The site on this thioredoxin from Umboniibacter poses a mixed chemical problem. Its largely helical surface places leucine, alanine and proline beside aspartate and glutamine, so a binder must cover nonpolar groups without leaving polar ones buried and unpaired.

Target: MTKFPYLIEADAVQDLLANNGTAVINLVAAWCPDCYEAQAANIDALRSPLVEDGVLFANLLVQEHKHEYLSPLHQALTLGFGGHGFPRTVLILNGEPVSSDNVEITDETALNQLASSFLQLIK

Starting nanobody: QVQLVESGGGLVQAGGSLRLSCAASGSKEKVTMDGWYRQAPGKQRELVAAIPVVMHAVYADSVKGRFTLSRDNAKNTVYLQMNSLKPEDTAVYYCNVRMKMNYWGQGTQVTVSS

Folding the sequences together gives this model.
Amino acid sequence: MTKFPYLIEADAVQDLLANNGTAVINLVAAWCPDCYEAQAANIDALRSPLVEDGVLFANLLVQEHKHEYLSPLHQALTLGFGGHGFPRTVLILNGEPVSSDNVEITDETALNQLASSFLQLIK
Amino acid sequence: QVQLVESGGGLVQAGGSLRLSCAASGSKEKVTMDGWYRQAPGKQRELVAAIPVVMHAVYADSVKGRFTLSRDNAKNTVYLQMNSLKPEDTAVYYCNVRMKMNYWGQGTQVTVSS
């Protein structure tokens, strides 16, 4: 059962960072209703403006169960992006996580404003 | 196959320092992350410090400012410098090296006496 569309693997996130890529990576947990219900219902308010401007959006699933990461890499990436707290929405710009303190943003208007702020940083 | 050689553990008084090292050999695969985990009796294994090769080192909150992770790429070795040690740091410390799979060392005991 797929709770999250637009999935990316943890190794692909590392490749993105290593290749100086630009993307929005949304860290999510399968146990987290803010992730699979609240934010998911409104995610296109964030995703659609990004995709229209050619910016990759992807969900990184880091936990199936509370208190347990899928792997050491998932845990290290979560810490590197700012720590526990989901959903966490991160802008990676040219291989650098330049905006990562976006936690529990689930509201449609707030998600659309976040997309606008990310697009301003990219310019 | 992949072999991990851990060293540097032991007994130390509170406030002291230890330096752990972990040398990886036996594979030509690219290391994508390495670091250290620890497990105290009756507790789950927990992250201490890790360095994904494309990011700077990340640390558990309980060790920030006291522990420093570094890597010697020429020797394929990761080091954990542990300063200002506390009894709460007592644990078996495990080296972790990620390539296509996660590889774990056998563990080295660190004991911090009060």
């Amino acid at each position: 059962m797929t709770k999250f569309p637009y999935l990316i693997e943890a190794d692909a996130v590392q490749d993105l960072l290593a290749n100086n890529g630009t993307a929005v990576i949304n860290l999510v947990a399968a146990w987290c209703p803010d992730c699979y219900e609240a934010q998911a219902a409104n995610i296109d308010a964030l995703r659609s403006p990004l995709v229209e401007d050619g910016v990759l959006f992807a969900n990184l699933l880091v936990q199936e169960h509370k208190h347990e990461y899928l792997s050491p890499l998932h845990q290290a990436l979560t810490l590197g992006f700012g720590g526990h707290g989901f959903p966490r929405t991160v802008l990676i710009l040219n291989g650098e996580p330049v905006s990562s303190d976006n936690v529990e943003i689930t509201d449609e208007t707030a998600l659309n404003q976040l997309a606008s702020s990310f697009l301003q940083l990219i310019k | 196959q992949v072999q991990l050689v851990e060293s540097g553990g032991g007994l130390v008084q509170a406030g002291g320092s230890l330096r752990l090292s972990c040398a990886a050999s036996g594979s030509k695969e690219k290391v994508t992350m390495d670091g250290w985990y620890r497990q105290a009796p009756g507790k789950q294994r927990e992250l201490v410090a890790a360095i994904p090769v494309v990011m700077h080192a990340v640390y558990a909150d309980s060790v920030k400012g006291r522990f420093t992770l570094s890597r010697d790429n020429a020797k394929n070795t990761v080091y954990l410098q542990m300063n200002s040690l506390k009894p709460e740091d007592t644990a078996v410390y495990y080296c972790n090296v990620r390539m296509k799979m996660n590889y774990w060392g056998q563990g080295t005991q660190v004991t911090v006496s009060s």

All structures and outcomes here were computed, with each substitution judged from a modelled interface and none by experiment. Numbering is sequential along each chain, not by an antibody scheme.

In the starting design, the first baseline, binder M33, Y37, N96, N102 and W104 gathered around target P72. CDR2 reached from target Q14 across to F81, and binder R98 formed a salt bridge with target D11.

## Round 1

With M33→K, D34→M and H56→Y, predicted binding was reduced. Only M33, in CDR1, had held steady contacts, against target P72 and L73. A charge may suit that nonpolar patch poorly, but the variant could not be placed reliably and the cause remained open.

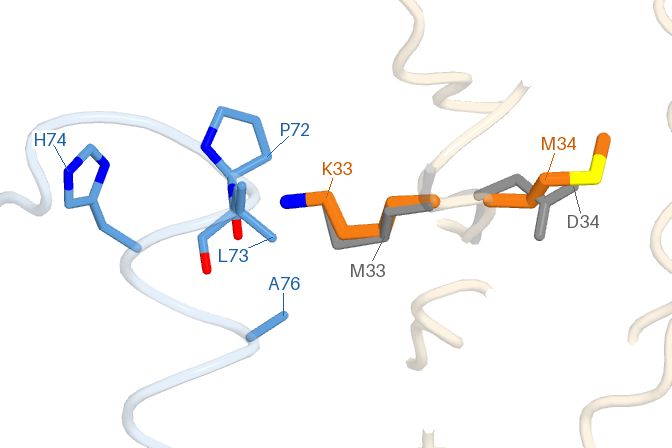
M33→K and D34→M overlaid on the baseline pose near target P72, L73 and A76, with old side chains gray, new ones orange and target residues blue. These views use one predicted model apiece and draw its polar contacts as dashes; the discussion ignores those that don't recur across predictions.

## Round 2

P52→M, V58→P and R98→I were together predicted to be damaging. In CDR2, P52 had touched target A76, and V58 both A76 and L79. Isoleucine could not reproduce the R98 salt bridge, though no dependable pose emerged to apportion blame.

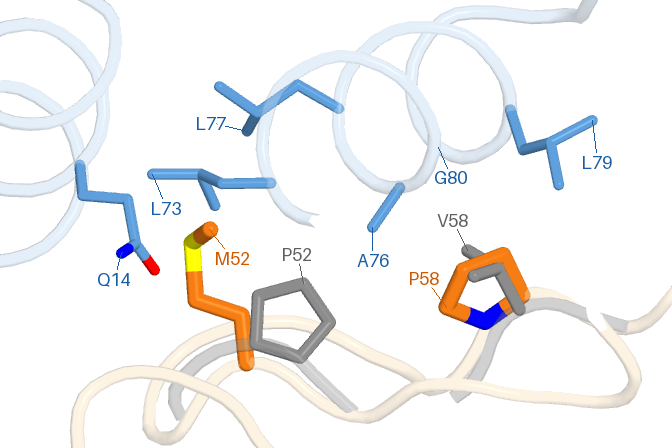
P52→M and V58→P overlaid on the baseline pose near target A76 and L79.

## Round 3

H56→Y alone reduced predicted binding. This CDR2 histidine had no stable target partner, and the variant's placement was uncertain, so contacts did not explain the loss.

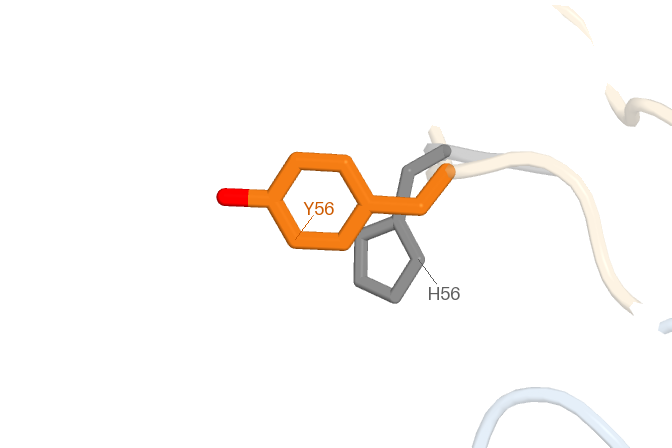
H56→Y, with no target residue near enough to draw.

## Round 4

V53→Y, N96→A and N102→Y left predicted binding essentially unchanged. Where V53 had grazed target Q14, tyrosine met Q14 and A18 and hydrogen-bonded to Q14 and D15. In CDR3, Y102 kept the target P72 contact and bonded to S71 and the L73 backbone, while A96 lost P72. Extra hydrogen bonds brought no net benefit, and the baseline stood.

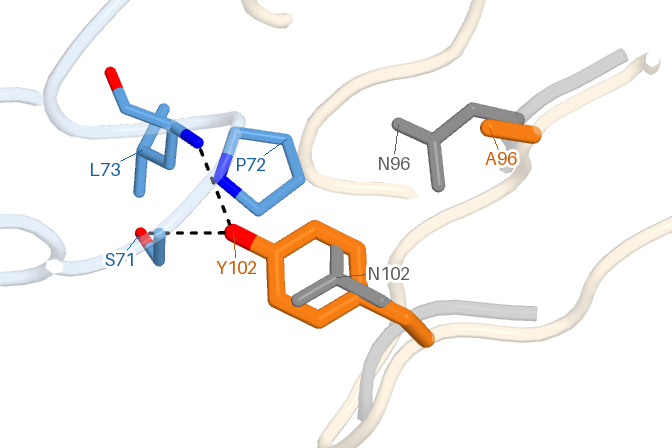
N102→Y and N96→A beside target S71, P72 and L73.

## Round 5

After T32→V, V53→T and Y59→M, the modelled interface deteriorated. T32 had made a backbone hydrogen bond to target Q14, while V53 and Y59 only brushed Q14 and L79, respectively. Without a trustworthy pose, the cause was unclear.

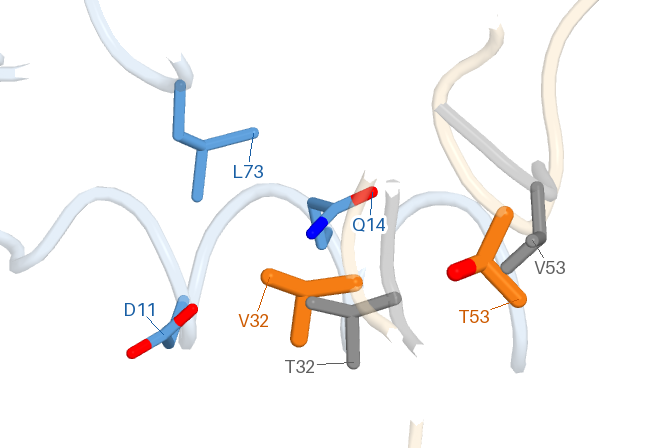
T32→V and V53→T overlaid on the baseline pose near target D11, Q14 and L73.

## Round 6

M33→K by itself was expected to reduce affinity. No reliable pose was found, but methionine had lain against target P72 and L73, where lysine would presumably shed water without gaining a countercharge.

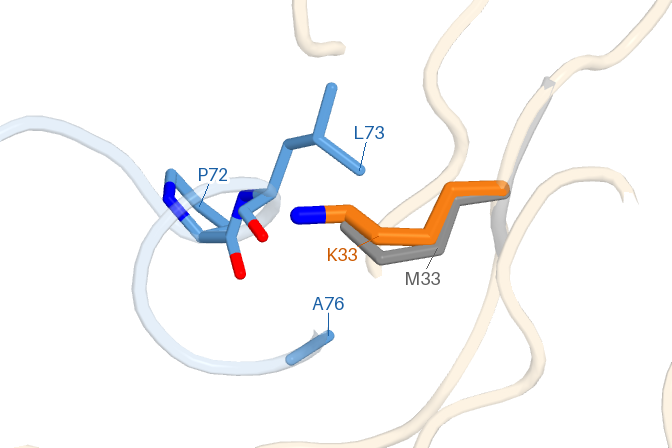
M33→K overlaid on the baseline pose near target P72, L73 and A76.

## Round 7

The CDR2 substitutions P52→Y, V54→T and Y59→E reduced predicted binding. Tyrosine may have crowded target A76, threonine added polarity where V54 had met target Q14, L17 and A18, and glutamate put charge near target L79. The unresolved pose left these explanations tentative.

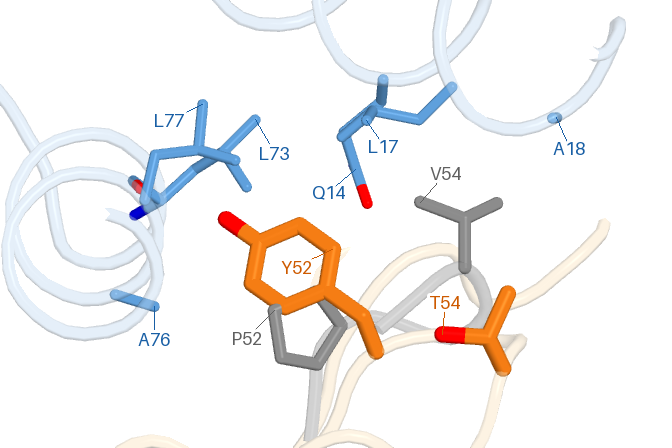
P52→Y and V54→T overlaid on the baseline pose near target Q14, L17, A18 and A76.

## Round 8

V53→R, R98→M and N102→L were predicted to be damaging, and the complex became uncertain. V53 had skimmed target Q14, and N102 had touched P72. As in round 2, removing the charge that paired with target D11 may have contributed.

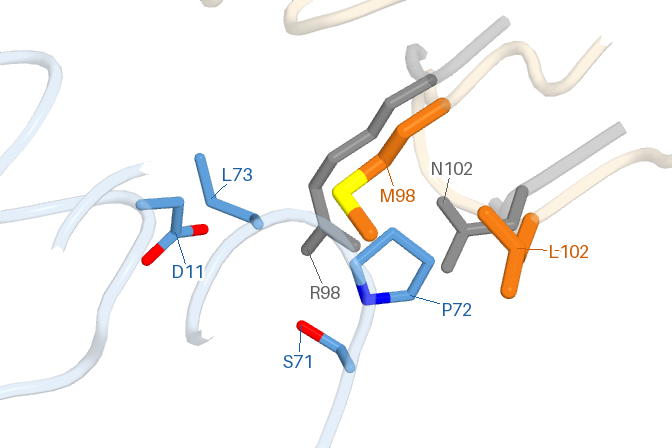
R98→M and N102→L near target D11, P72 and L73.

## Round 9

With P52→I, H56→Y and N102→D, predicted binding improved greatly, and this design became the baseline. Proline had reached only target A76, whereas I52 also met Q14 and L77 and made a backbone hydrogen bond to Q14. Y56 reached target P97, and D102 stayed against P72. Binder Y37 gained a bond to the target P72 backbone, while V54 and M55 left target L17.

Isoleucine plausibly filled the space between helices better, although it was never tested alone. H56→Y had been unfavorable in round 3, so its effect may depend on its companions.

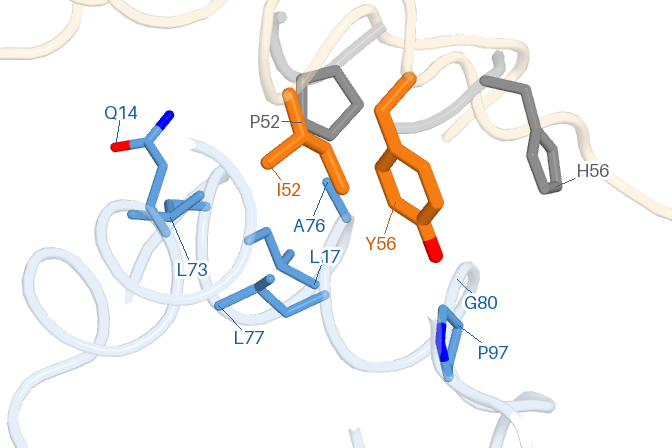
P52→I and H56→Y with target Q14, A76, L77 and P97.

## Round 10

I52→V, V53→I and N96→M made the modelled interface deteriorate sharply. Valine, one carbon shorter, lost target L77 and the Q14 bond and only grazed the surface. I53 merely brushed target A18, where V53 had rested against Q14, L17 and A18. M96 kept target P72, but Y56 lost P97. The pattern suggested that CDR2 needed a precise fit.

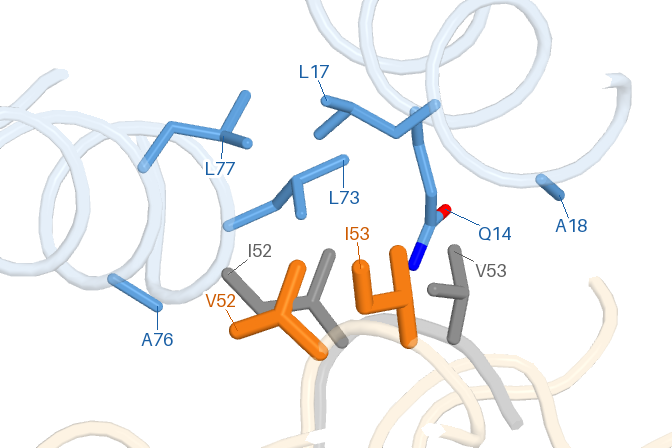
I52→V and V53→I facing target Q14, A18, A76 and L77.

## Round 11

I52→R, Y56→N and D102→F were expected to reduce affinity greatly, and gave no credible pose. Arginine brought charge to target A76 and L77, asparagine removed the ring that had met P97, and phenylalanine added bulk beside P72. Any of these could have mattered.

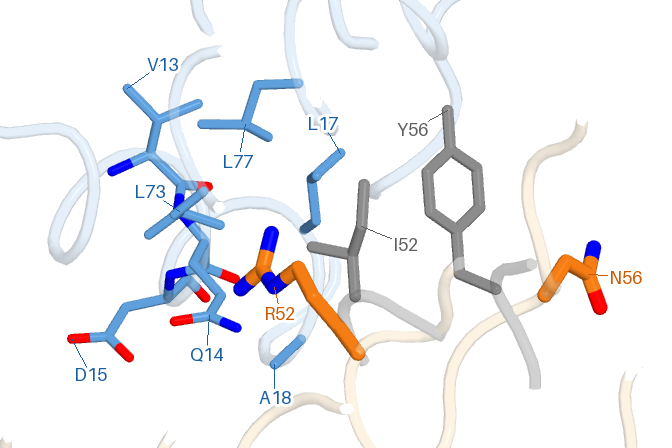
I52→R and Y56→N overlaid on the baseline pose near target Q14, L17 and L77.

## Round 12

Predicted binding fell steeply with Y56→F, R98→Y and D102→N. The residues beside target P97 and P72 changed only modestly, making the charge lost opposite target D11 a natural suspect, though the uncertain pose could not confirm it.

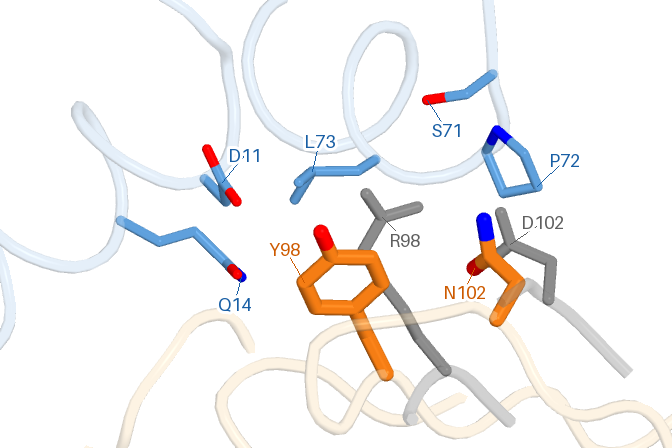
R98→Y and D102→N near target D11, P72 and L73.

## Round 13

T32→N, V53→G and M101→T were predicted to be advantageous and were carried forward. N32 traded threonine's backbone bond to target Q14 for a hydrogen bond to D11, while still touching Q14. G53 gave up most of valine's contact, I52 lost its Q14 bond, and position 101 remained unengaged.

Binder K30 now hydrogen-bonded to target Q14 and formed a salt bridge with D15, and R98 bonded to target S71. These polar pairings may have outweighed the losses.

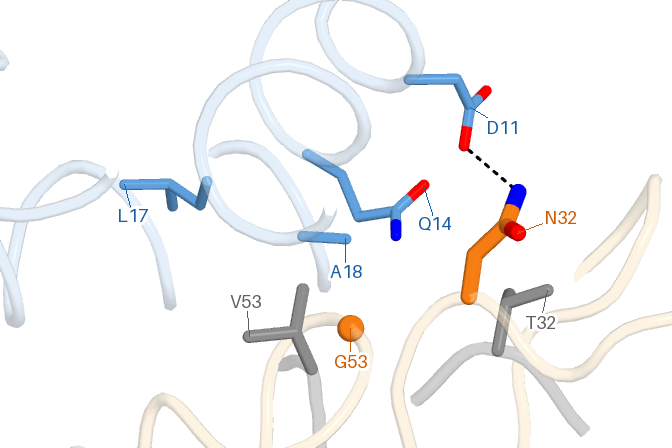
V53→G and T32→N beside target D11, Q14, L17 and A18.

## Round 14

With M55→K, the modelled interface improved, giving a new baseline. Methionine had by now no steady partner. Lysine lay against target A18 and hydrogen-bonded to N20 and the L17 backbone. Unlike position 33, this spot offered acceptors that probably satisfied its amino group.

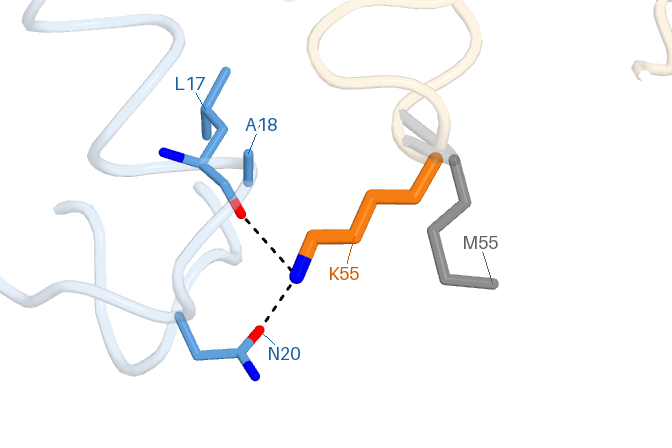
M55→K beside target L17, A18 and N20.

## Round 15

N32→Y, V58→P and D102→M were predicted to be severely damaging. N32 had bonded to target D11, V58 had covered A76, L79 and G80, and D102 had touched P72. Proline may have distorted CDR2, here and in round 2, but neither variant had a dependable pose.

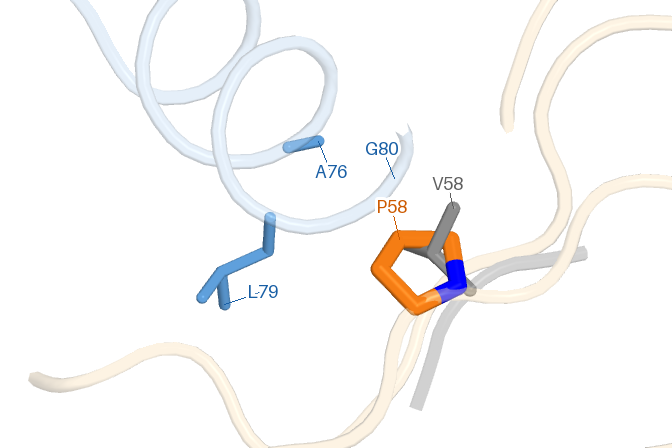
V58→P beside target A76, L79 and G80.

## Round 16

K30→N reduced predicted binding. Lysine had paired with target Q14 and D15, whereas the shorter, neutral asparagine held no steady contact. Binder K55 also lost target L17 and A18, suggesting that K30 helped to position more than its own loop.

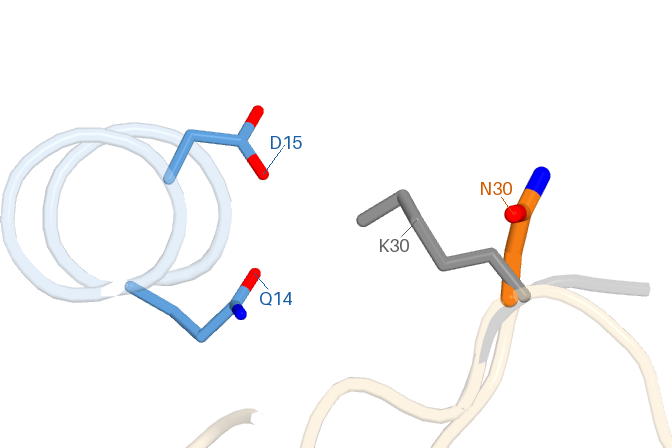
K30→N near target Q14 and D15.

## What the target wants

The best design came from round 14 and combined T32→N, P52→I, V53→G, M55→K, H56→Y, M101→T and N102→D. Its interface was modelled confidently, and its predicted binding was far better than at the start.

Final nanobody: QVQLVESGGGLVQAGGSLRLSCAASGSKEKVNMDGWYRQAPGKQRELVAAIIGVKYAVYADSVKGRFTLSRDNAKNTVYLQMNSLKPEDTAVYYCNVRMKTDYWGQGTQVTVSS

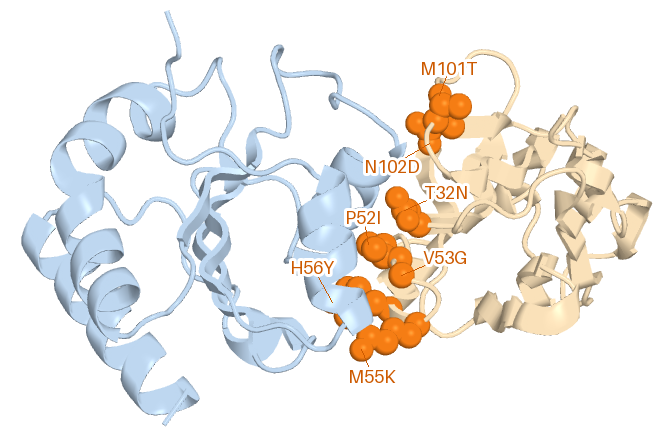
The final complex, with target pale blue, binder pale orange and side chains differing from the start as orange spheres.

The predictions favored a close nonpolar fit in the center. Binder M33 covered target P72 and L73, with framework Y37 and W104 also against P72. Binder I52 met target L73, A76 and L77, while L47 and V58 covered target A76 and L79, and Y56 reached target G80 and P97.

Around that center, they favored hydrogen-bond donors and positive charges with specific partners: binder K30 for target Q14 and D15, N32 and R98 for target D11, and K55 for target N20 and the L17 backbone.

Single substitutions argued against lysine at binder position 33, asparagine at 30, and tyrosine at 56 in the otherwise unchanged starting design. Combined substitutions argued, less firmly, against replacing R98, exchanging I52 for valine or arginine, and placing proline at 58.